The binder covers a surface of the Bacillales sulfurtransferase-like selenium metabolism protein YedF that runs along the N-terminal strand, around a loop and across the following helix. Aromatic side chains lie here among acidic ones and exposed backbone groups.

Target sequence: MVIDYTLDLRGEPCPFPVIYSLETLKDMKKGEVLQVIADCPASFKNVPEEVVKHGYTLAKEPYKDGQDLYFFIQV

The starting binder, an antibody Fv: VH: QVQLVQSGAEVKKPGASVKVSCKAFGYTSDYPAIHWVRQAPGQGLEWVGWIRLRSGKTNYAQKFQGRVTMTRDTSISTAYMELSRLRSDDTAVYYCARDTPIRGVLAIWGQGTMVTVSS VL: DIQMTQSPSSVSASVGDRVTIACRASESISKELNWYQQRPGKAPQLLIYAASRLASGVPSRFSGSGSGTDFTLTINSLQPEDFATYYCQQSRNGLLTFGGGTKLEIK

Here is the predicted structure of the unmutated complex.
Amino acid sequence: MVIDYTLDLRGEPCPFPVIYSLETLKDMKKGEVLQVIADCPASFKNVPEEVVKHGYTLAKEPYKDGQDLYFFIQV
Amino acid sequence: QVQLVQSGAEVKKPGASVKVSCKAFGYTSDYPAIHWVRQAPGQGLEWVGWIRLRSGKTNYAQKFQGRVTMTRDTSISTAYMELSRLRSDDTAVYYCARDTPIRGVLAIWGQGTMVTVSS
Amino acid sequence: DIQMTQSPSSVSASVGDRVTIACRASESISKELNWYQQRPGKAPQLLIYAASRLASGVPSRFSGSGSGTDFTLTINSLQPEDFATYYCQQSRNGLLTFGGGTKLEIK
């Protein structure tokens, strides 16, 4: 899997990881993959739910590494 | 339409502080970040840091840690950069720039603010 | 920090020439590489983003290529207005770094 962009949102409080991910995805081209890194716990559920709701797909299953939450979203 | 207009030129003595403002005009969203980039006379571009307007989160280049403070006042669409303990090698043009939703792409630049530090 | 090495530091060329400028990252940055044009006395202007995408209003004689660590800006059929300084810039991991610049001078 090729990651086209990385968006490191660690330190951002909820709901900003969702908000910033959606705004970035809107400016990407079809087929591109965004890696998002966050550490607000609610993001683990909210980021996947909102990106799928907006018509994007998950290129890889989200996972945790300590406090860090990793997402891979395809446009 | 977004335009970034910066405060006027400053002349400072070593040891002083300077605060440069960057006001956004026109049609904008409340995000993304404002970056600060400086350029010493005849030299290249040097990134100072960014501030995310909505959250207020900052990230500074290591060189400026402890000397730079970035703030914002969202009510007037203005970002600020303050640099303290000035020295002669801080003489530069300081630019603000607004990135795009794809982060770190500096699409809109202010006109620059010349800061001269001389004894 | 990711260092950006830009070469050459200057190039002398004529109108109509093809010019290639290189930029190398100290570690992989995927496609997160941007190019800026700066004319004397002016603020930089975004030229290319995401390694290869032209910014709005940029003529098609400009092109960018590369991924990973090695990137190239190419100007086909150089025009008088293209004499400026060019900077590459990486944006991986929220810390921006610029290359040292390439000054393009008229021969």

Binder residues carry HC (heavy chain) or LC (light chain) and are numbered sequentially along each chain; residues without a prefix belong to the target. At the start, HC CDR2 meets the loop around E12, HC CDR1 and CDR3 lie against the helix near Y20, and the LC covers I3 to Y5 and K29.

All structures and binding outcomes here are computed, not measured. Each step makes replacements in the best design so far, called the reference, and only an improvement is carried forward.

## Step 1

Does the variant with HC Y31H, LC E32D and LC R53L outperform the reference? No, it is predicted to underperform. In the reference, HC Y31 rests on Y20 and E23, LC E32 on Y5, and LC R53 on K29. Shorter side chains may lose that reach, but the variant has no reliable pose to check.

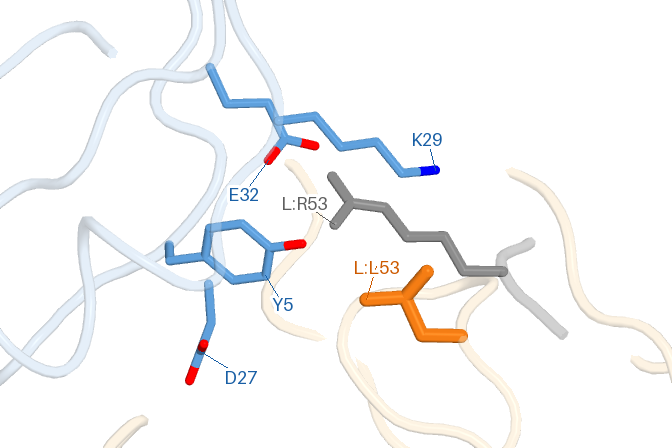
LC R53L, with the old side chain gray, the new one orange, and target Y5, D27, K29 and E32 blue. These views use one predicted model apiece and draw its polar contacts as dashes; the discussion ignores those that don't recur across predictions.

## Step 2

Following HC Y31V, HC R103Q and LC R92Y, how does the binder compare with the reference? Its modelled binding is worse. HC Y31 and HC R103 both lie against Y20 beforehand, while LC R92 only grazes I3 and T6. Thinner packing around Y20 is a possible cause, though the new contacts are uncertain.

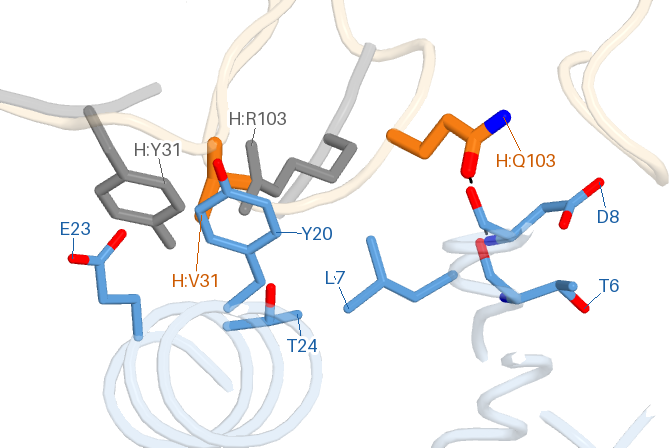
HC R103Q and HC Y31V near target L7, Y20 and E23.

## Step 3

Would you expect LC K31I to help the binder engage the target? No, it is expected to hinder engagement. The lysine forms a salt bridge with D4, which isoleucine cannot make. That loss may matter in this reference, although no dependable pose emerges to confirm it.

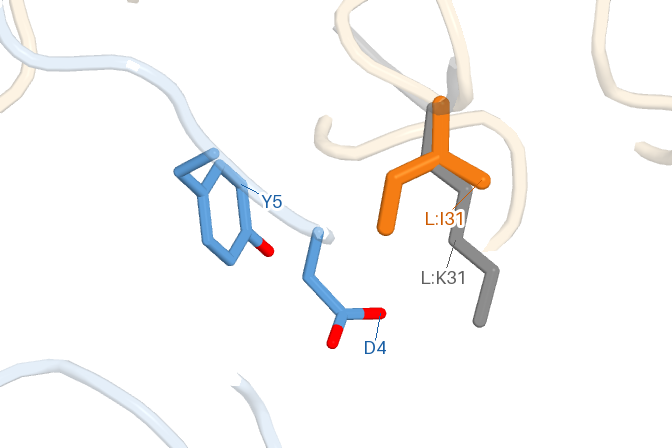
LC K31I overlaid on the reference pose, beside target D4 and Y5.

## Step 4

Is binding enhanced by HC R54L with HC K57R? Yes, predicted binding is enhanced, and this variant becomes the reference. Leucine keeps the contact with F16, plausibly offering the ring a better nonpolar partner. HC R57 retains the hydrogen bond to the R10 backbone and leans on G11 instead of E12. Elsewhere, HC I102 leaves D27. Either replacement could be behind the gain.

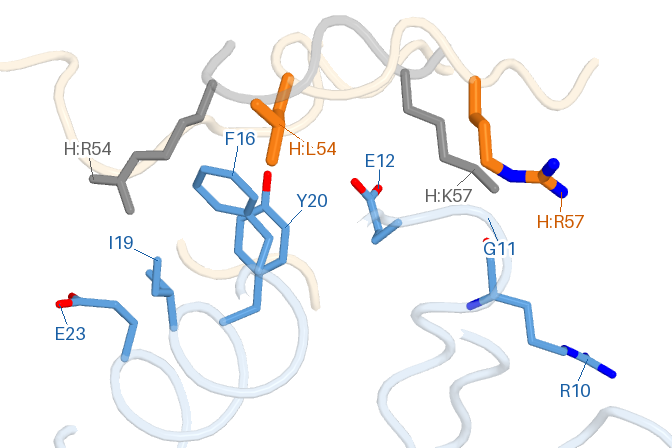
HC K57R and HC R54L with target R10, G11, E12 and F16.

## Step 5

Where does the variant with HC R52Y, LC S30N and LC E32K stand? Far behind the reference in predicted binding. HC R52 ordinarily pairs with E12 and hydrogen-bonds to the D8 backbone, LC S30 bonds to the I3 backbone, and LC E32 touches Y5. The new arrangement is unresolved, but tyrosine cannot supply the salt bridge, which may contribute.

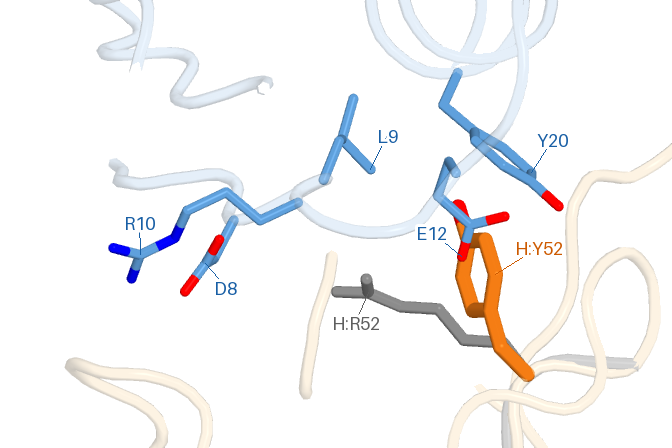
HC R52Y overlaid on the reference pose, near target D8, E12 and Y20.

## Step 6

Could you tell me whether HC Y31K with HC L54H improves affinity? No, computed affinity drops sharply. HC Y31 sits against Y20 and HC L54 against F16. More polar side chains may suit these rings poorly, though the variant cannot be placed with confidence.

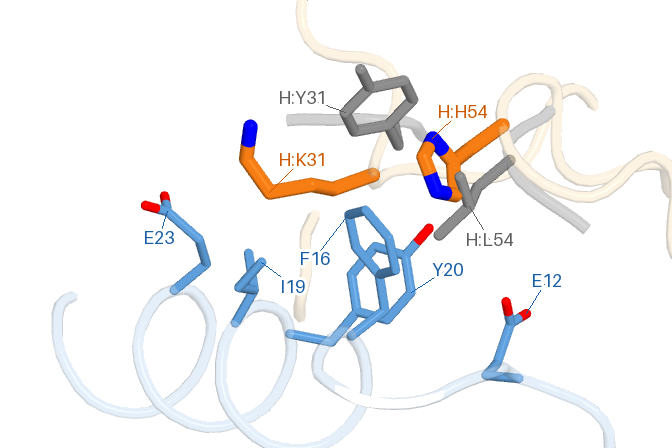
HC Y31K and HC L54H overlaid on the reference pose, by target F16 and Y20.

## Step 7

Does the variant with HC I102V and LC R53K outperform the reference? No, it underperforms in the prediction. In this reference, HC I102 touches Y20, while LC R53 lies along K29 and hydrogen-bonds to the D27 backbone. The new contacts are unknown, but even these conservative replacements could sacrifice useful bulk or reach.

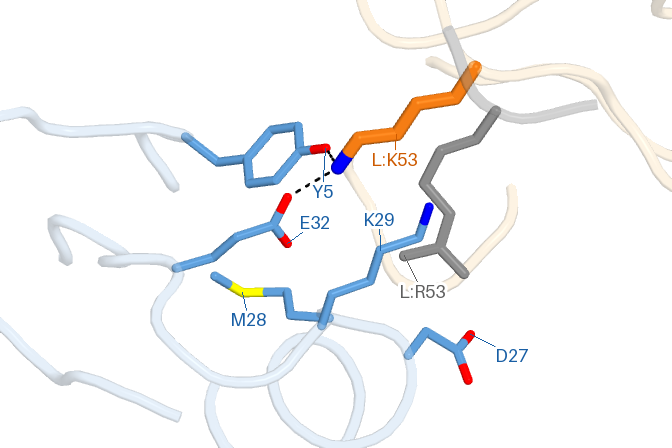
LC R53K with target D27, M28 and K29.

## Step 8

Following HC R52N, HC L54I and HC I102M, how does the binder compare? It is predicted to bind far worse, with no trustworthy pose. Asparagine is neutral and probably too short to span D8 and E12 as HC R52 does. The other replacements reshape side chains facing F16 and Y20, so the cause is not isolated.

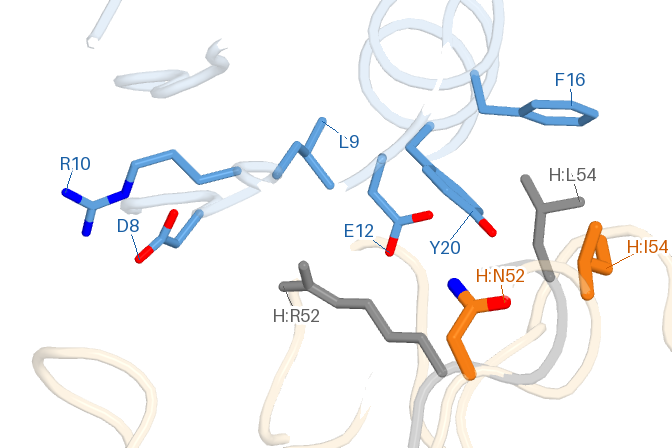
HC R52N and HC L54I overlaid on the reference pose, near target D8, E12 and F16.

## Step 9

Would you expect HC Y31F to help engagement? No, modelling suggests it hinders. Tyrosine rests on Y20, whereas phenylalanine finds no lasting contact. The binder shifts, bringing HC R103 onto T6 and taking LC R53 off K29. The hydroxyl may help seat this particular reference, but the contacts do not show how.

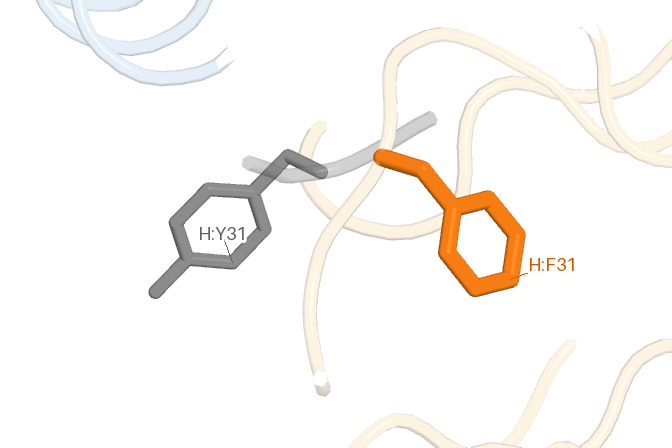
HC Y31F, with the old binder overlaid on the new pose and no target residue close enough to draw.

## Step 10

Is binding enhanced by HC R57Q with LC E32T? No, predicted binding is greatly diminished. HC R57 holds the R10 backbone and touches G11, and LC E32 meets Y5. Shorter, neutral side chains may loosen both loop and strand contacts, though the resulting pose is uncertain.

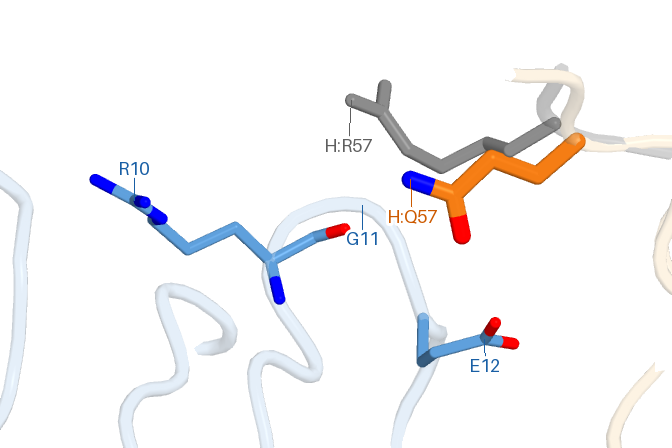
HC R57Q overlaid on the reference pose, beside target R10, G11 and E12.

## Step 11

Where does the variant with HC L54Y and HC R57Q stand? Its computed binding falls far behind the reference. A bulkier residue replaces the leucine on F16, and the arginine bonded to the R10 backbone goes again. No clear pose results. Two large losses sharing HC R57Q cast suspicion on it, but neither tests it alone.

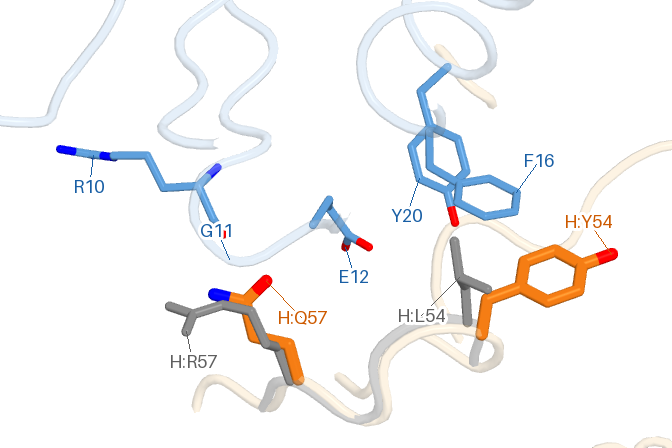
HC R57Q and HC L54Y overlaid on the reference pose, near target R10, G11 and F16.

## Step 12

Can you tell whether HC R103F improves affinity? Yes, predicted affinity improves greatly, making this the reference. The arginine's salt bridge with D27 disappears, and phenylalanine only brushes T6 and L7. However, HC I102 regains D27, LC E32 hydrogen-bonds to T6, and LC R92 settles against T6, while HC R52 loses its packing against E12. The benefit may therefore be indirect, with the ring letting neighbouring loops seat better.

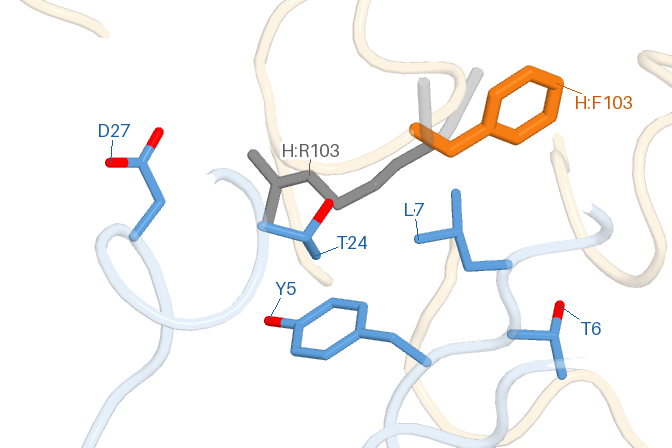
HC R103F among target T6, L7, T24 and D27.

## Step 13

Does the HC Y31F variant outperform this newer reference? No, they are predicted to perform alike, so tyrosine stays. Phenylalanine keeps the contacts with Y20 and E23 but not I19. Compare step 9: the cost of removing the hydroxyl appears to depend on the rest of the interface.

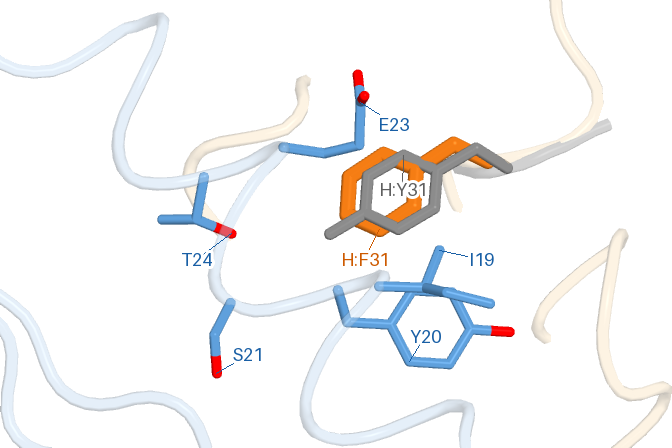
HC Y31F with target I19, Y20 and E23.

## Step 14

Following HC P32F, HC L54V and LC K31I, how does the binder compare? It binds better in the model and becomes the reference. Neither residue at HC 32 touches the target consistently, and HC V54 stays on F16. LC I31 still lies against D4 and Y5 but gives up salt bridges to D4 and target E32.

Elsewhere, HC R57 gains a salt bridge with D8, LC S30 a hydrogen bond to D4, and HC Y31 contact with F16. Packing is lost between HC Y31 and E23, HC S55 and F16, and HC R57 and E12. The new bonds may offset the missing lysine, whose replacement hurts in step 3, but no single change can take the credit.

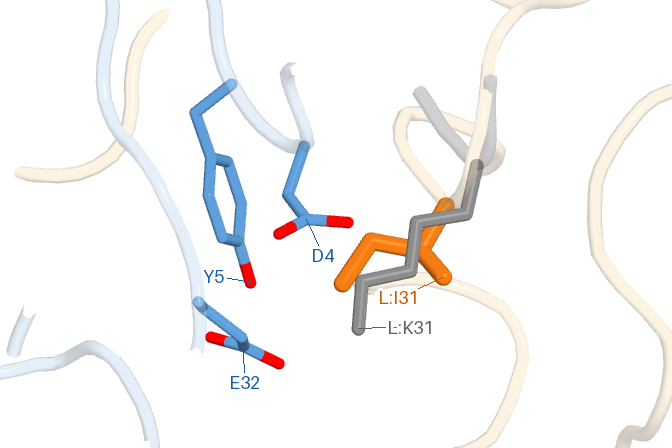
LC K31I with target D4, Y5 and E32.

## Step 15

Would you expect HC V54I to help engagement? No, modelled engagement seems unaffected, and valine is kept. Both side chains rest on F16, and LC I31 picks up contact with target E32. The F16 ring appears to accept either branched aliphatic partner.

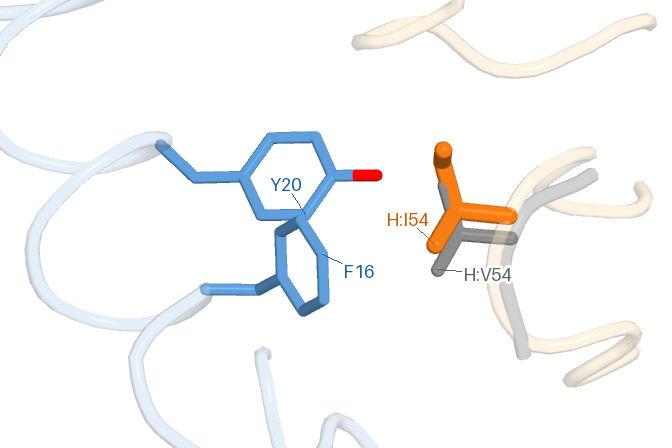
HC V54I beside target F16 and Y20.

## Step 16

Is binding enhanced by HC I102R with LC E32R? No, it is predicted to be much diminished. HC I102 fits against Y5 and D27, while LC E32 runs along D4 to T6, hydrogen-bonding to the backbone and side chain of T6. Arginines may crowd this region and cannot accept hydrogen bonds as glutamate does, though their placement is unresolved.

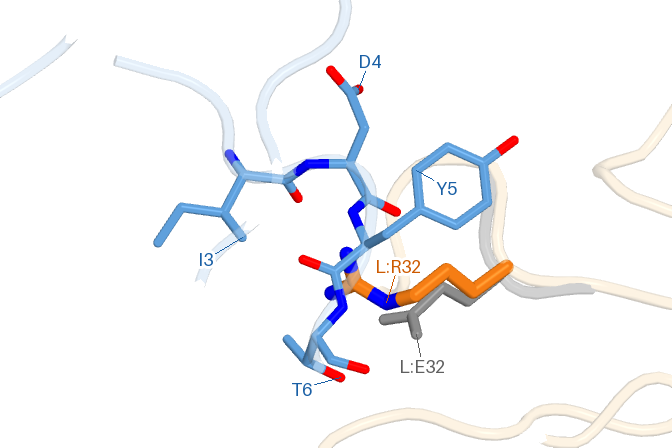
LC E32R overlaid on the reference pose, along target I3, D4, Y5 and T6.

## Step 17

Where does the variant with HC V54R, HC R57K and HC F103W stand? Far behind the reference by prediction, with no reliable pose. Restoring the starting residues puts a charge beside F16 and removes the arginine that bonds to both D8 and R10. Tryptophan may also be too large where phenylalanine skims T6 and L7. These effects cannot be separated.

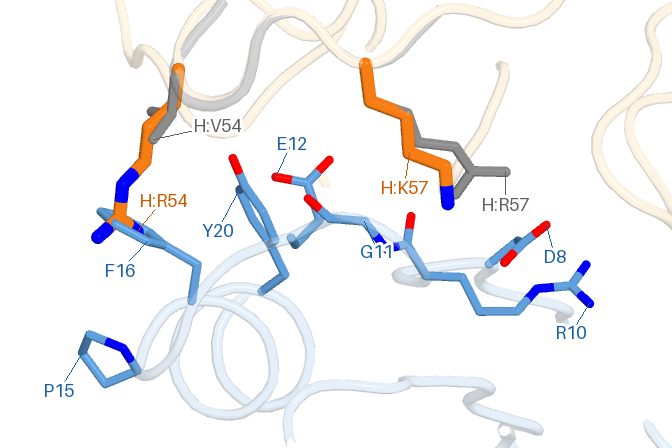
HC R57K and HC V54R overlaid on the reference pose, near target D8, R10 and F16.

## Step 18

Could you say whether LC E32L with LC A50L improves affinity? No, expected affinity drops steeply. Leucine cannot reproduce the hydrogen bonds from LC E32 to T6, and enlarging LC A50, which lightly touches Y5, may cause crowding. There is no convincing pose to test either idea.

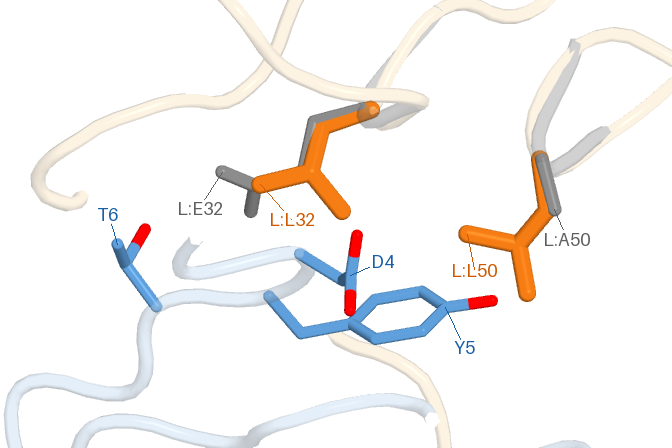
LC E32L and LC A50L overlaid on the reference pose, by target D4, Y5 and T6.

## What this target wants

The best design is that of step 14, predicted to bind far better than the start. It carries HC P32F, HC R54V, HC K57R, HC R103F and LC K31I.

Final sequence: VH: QVQLVQSGAEVKKPGASVKVSCKAFGYTSDYFAIHWVRQAPGQGLEWVGWIRLVSGRTNYAQKFQGRVTMTRDTSISTAYMELSRLRSDDTAVYYCARDTPIFGVLAIWGQGTMVTVSS VL: DIQMTQSPSSVSASVGDRVTIACRASESISIELNWYQQRPGKAPQLLIYAASRLASGVPSRFSGSGSGTDFTLTINSLQPEDFATYYCQQSRNGLLTFGGGTKLEIK

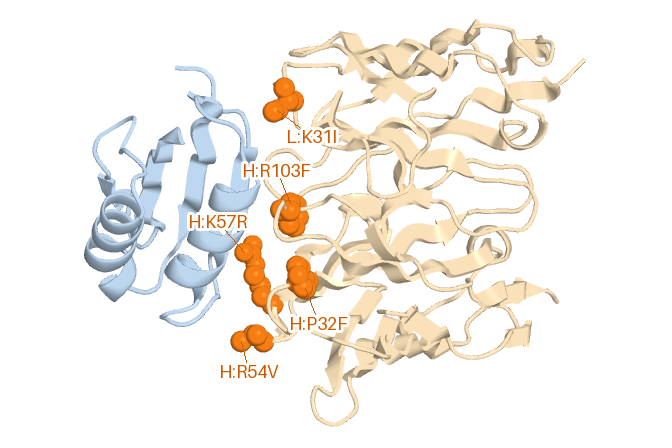
The whole final complex, with the target pale blue, the binder pale orange and side chains that differ from the start as orange spheres.

At the target's loop, the predictions favor arginines: HC R52 pairs with E12, HC R57 pairs with D8, and both reach backbone groups. Along the helix, they favor an aromatic ring at HC 31 against Y20, an aliphatic residue at HC 54 against F16, and isoleucine at HC 102 between D27 and Y5. Phenylalanine at HC 103 gives the only gain traced to a single replacement, despite its light contact.

Along the strand, they favor hydrogen-bonding partners, with LC E32 at T6 and LC S30 at D4, while LC R53 holds the D27 backbone nearby. Isoleucine at LC 31 is acceptable in the final setting, but not in the starting one.

The predictions discourage replacing the arginines at HC 52 and HC 57 or the glutamate at LC 32, and putting polar or bulky residues beside F16. These warnings come from combined replacements, so they mark likely risks rather than isolated causes.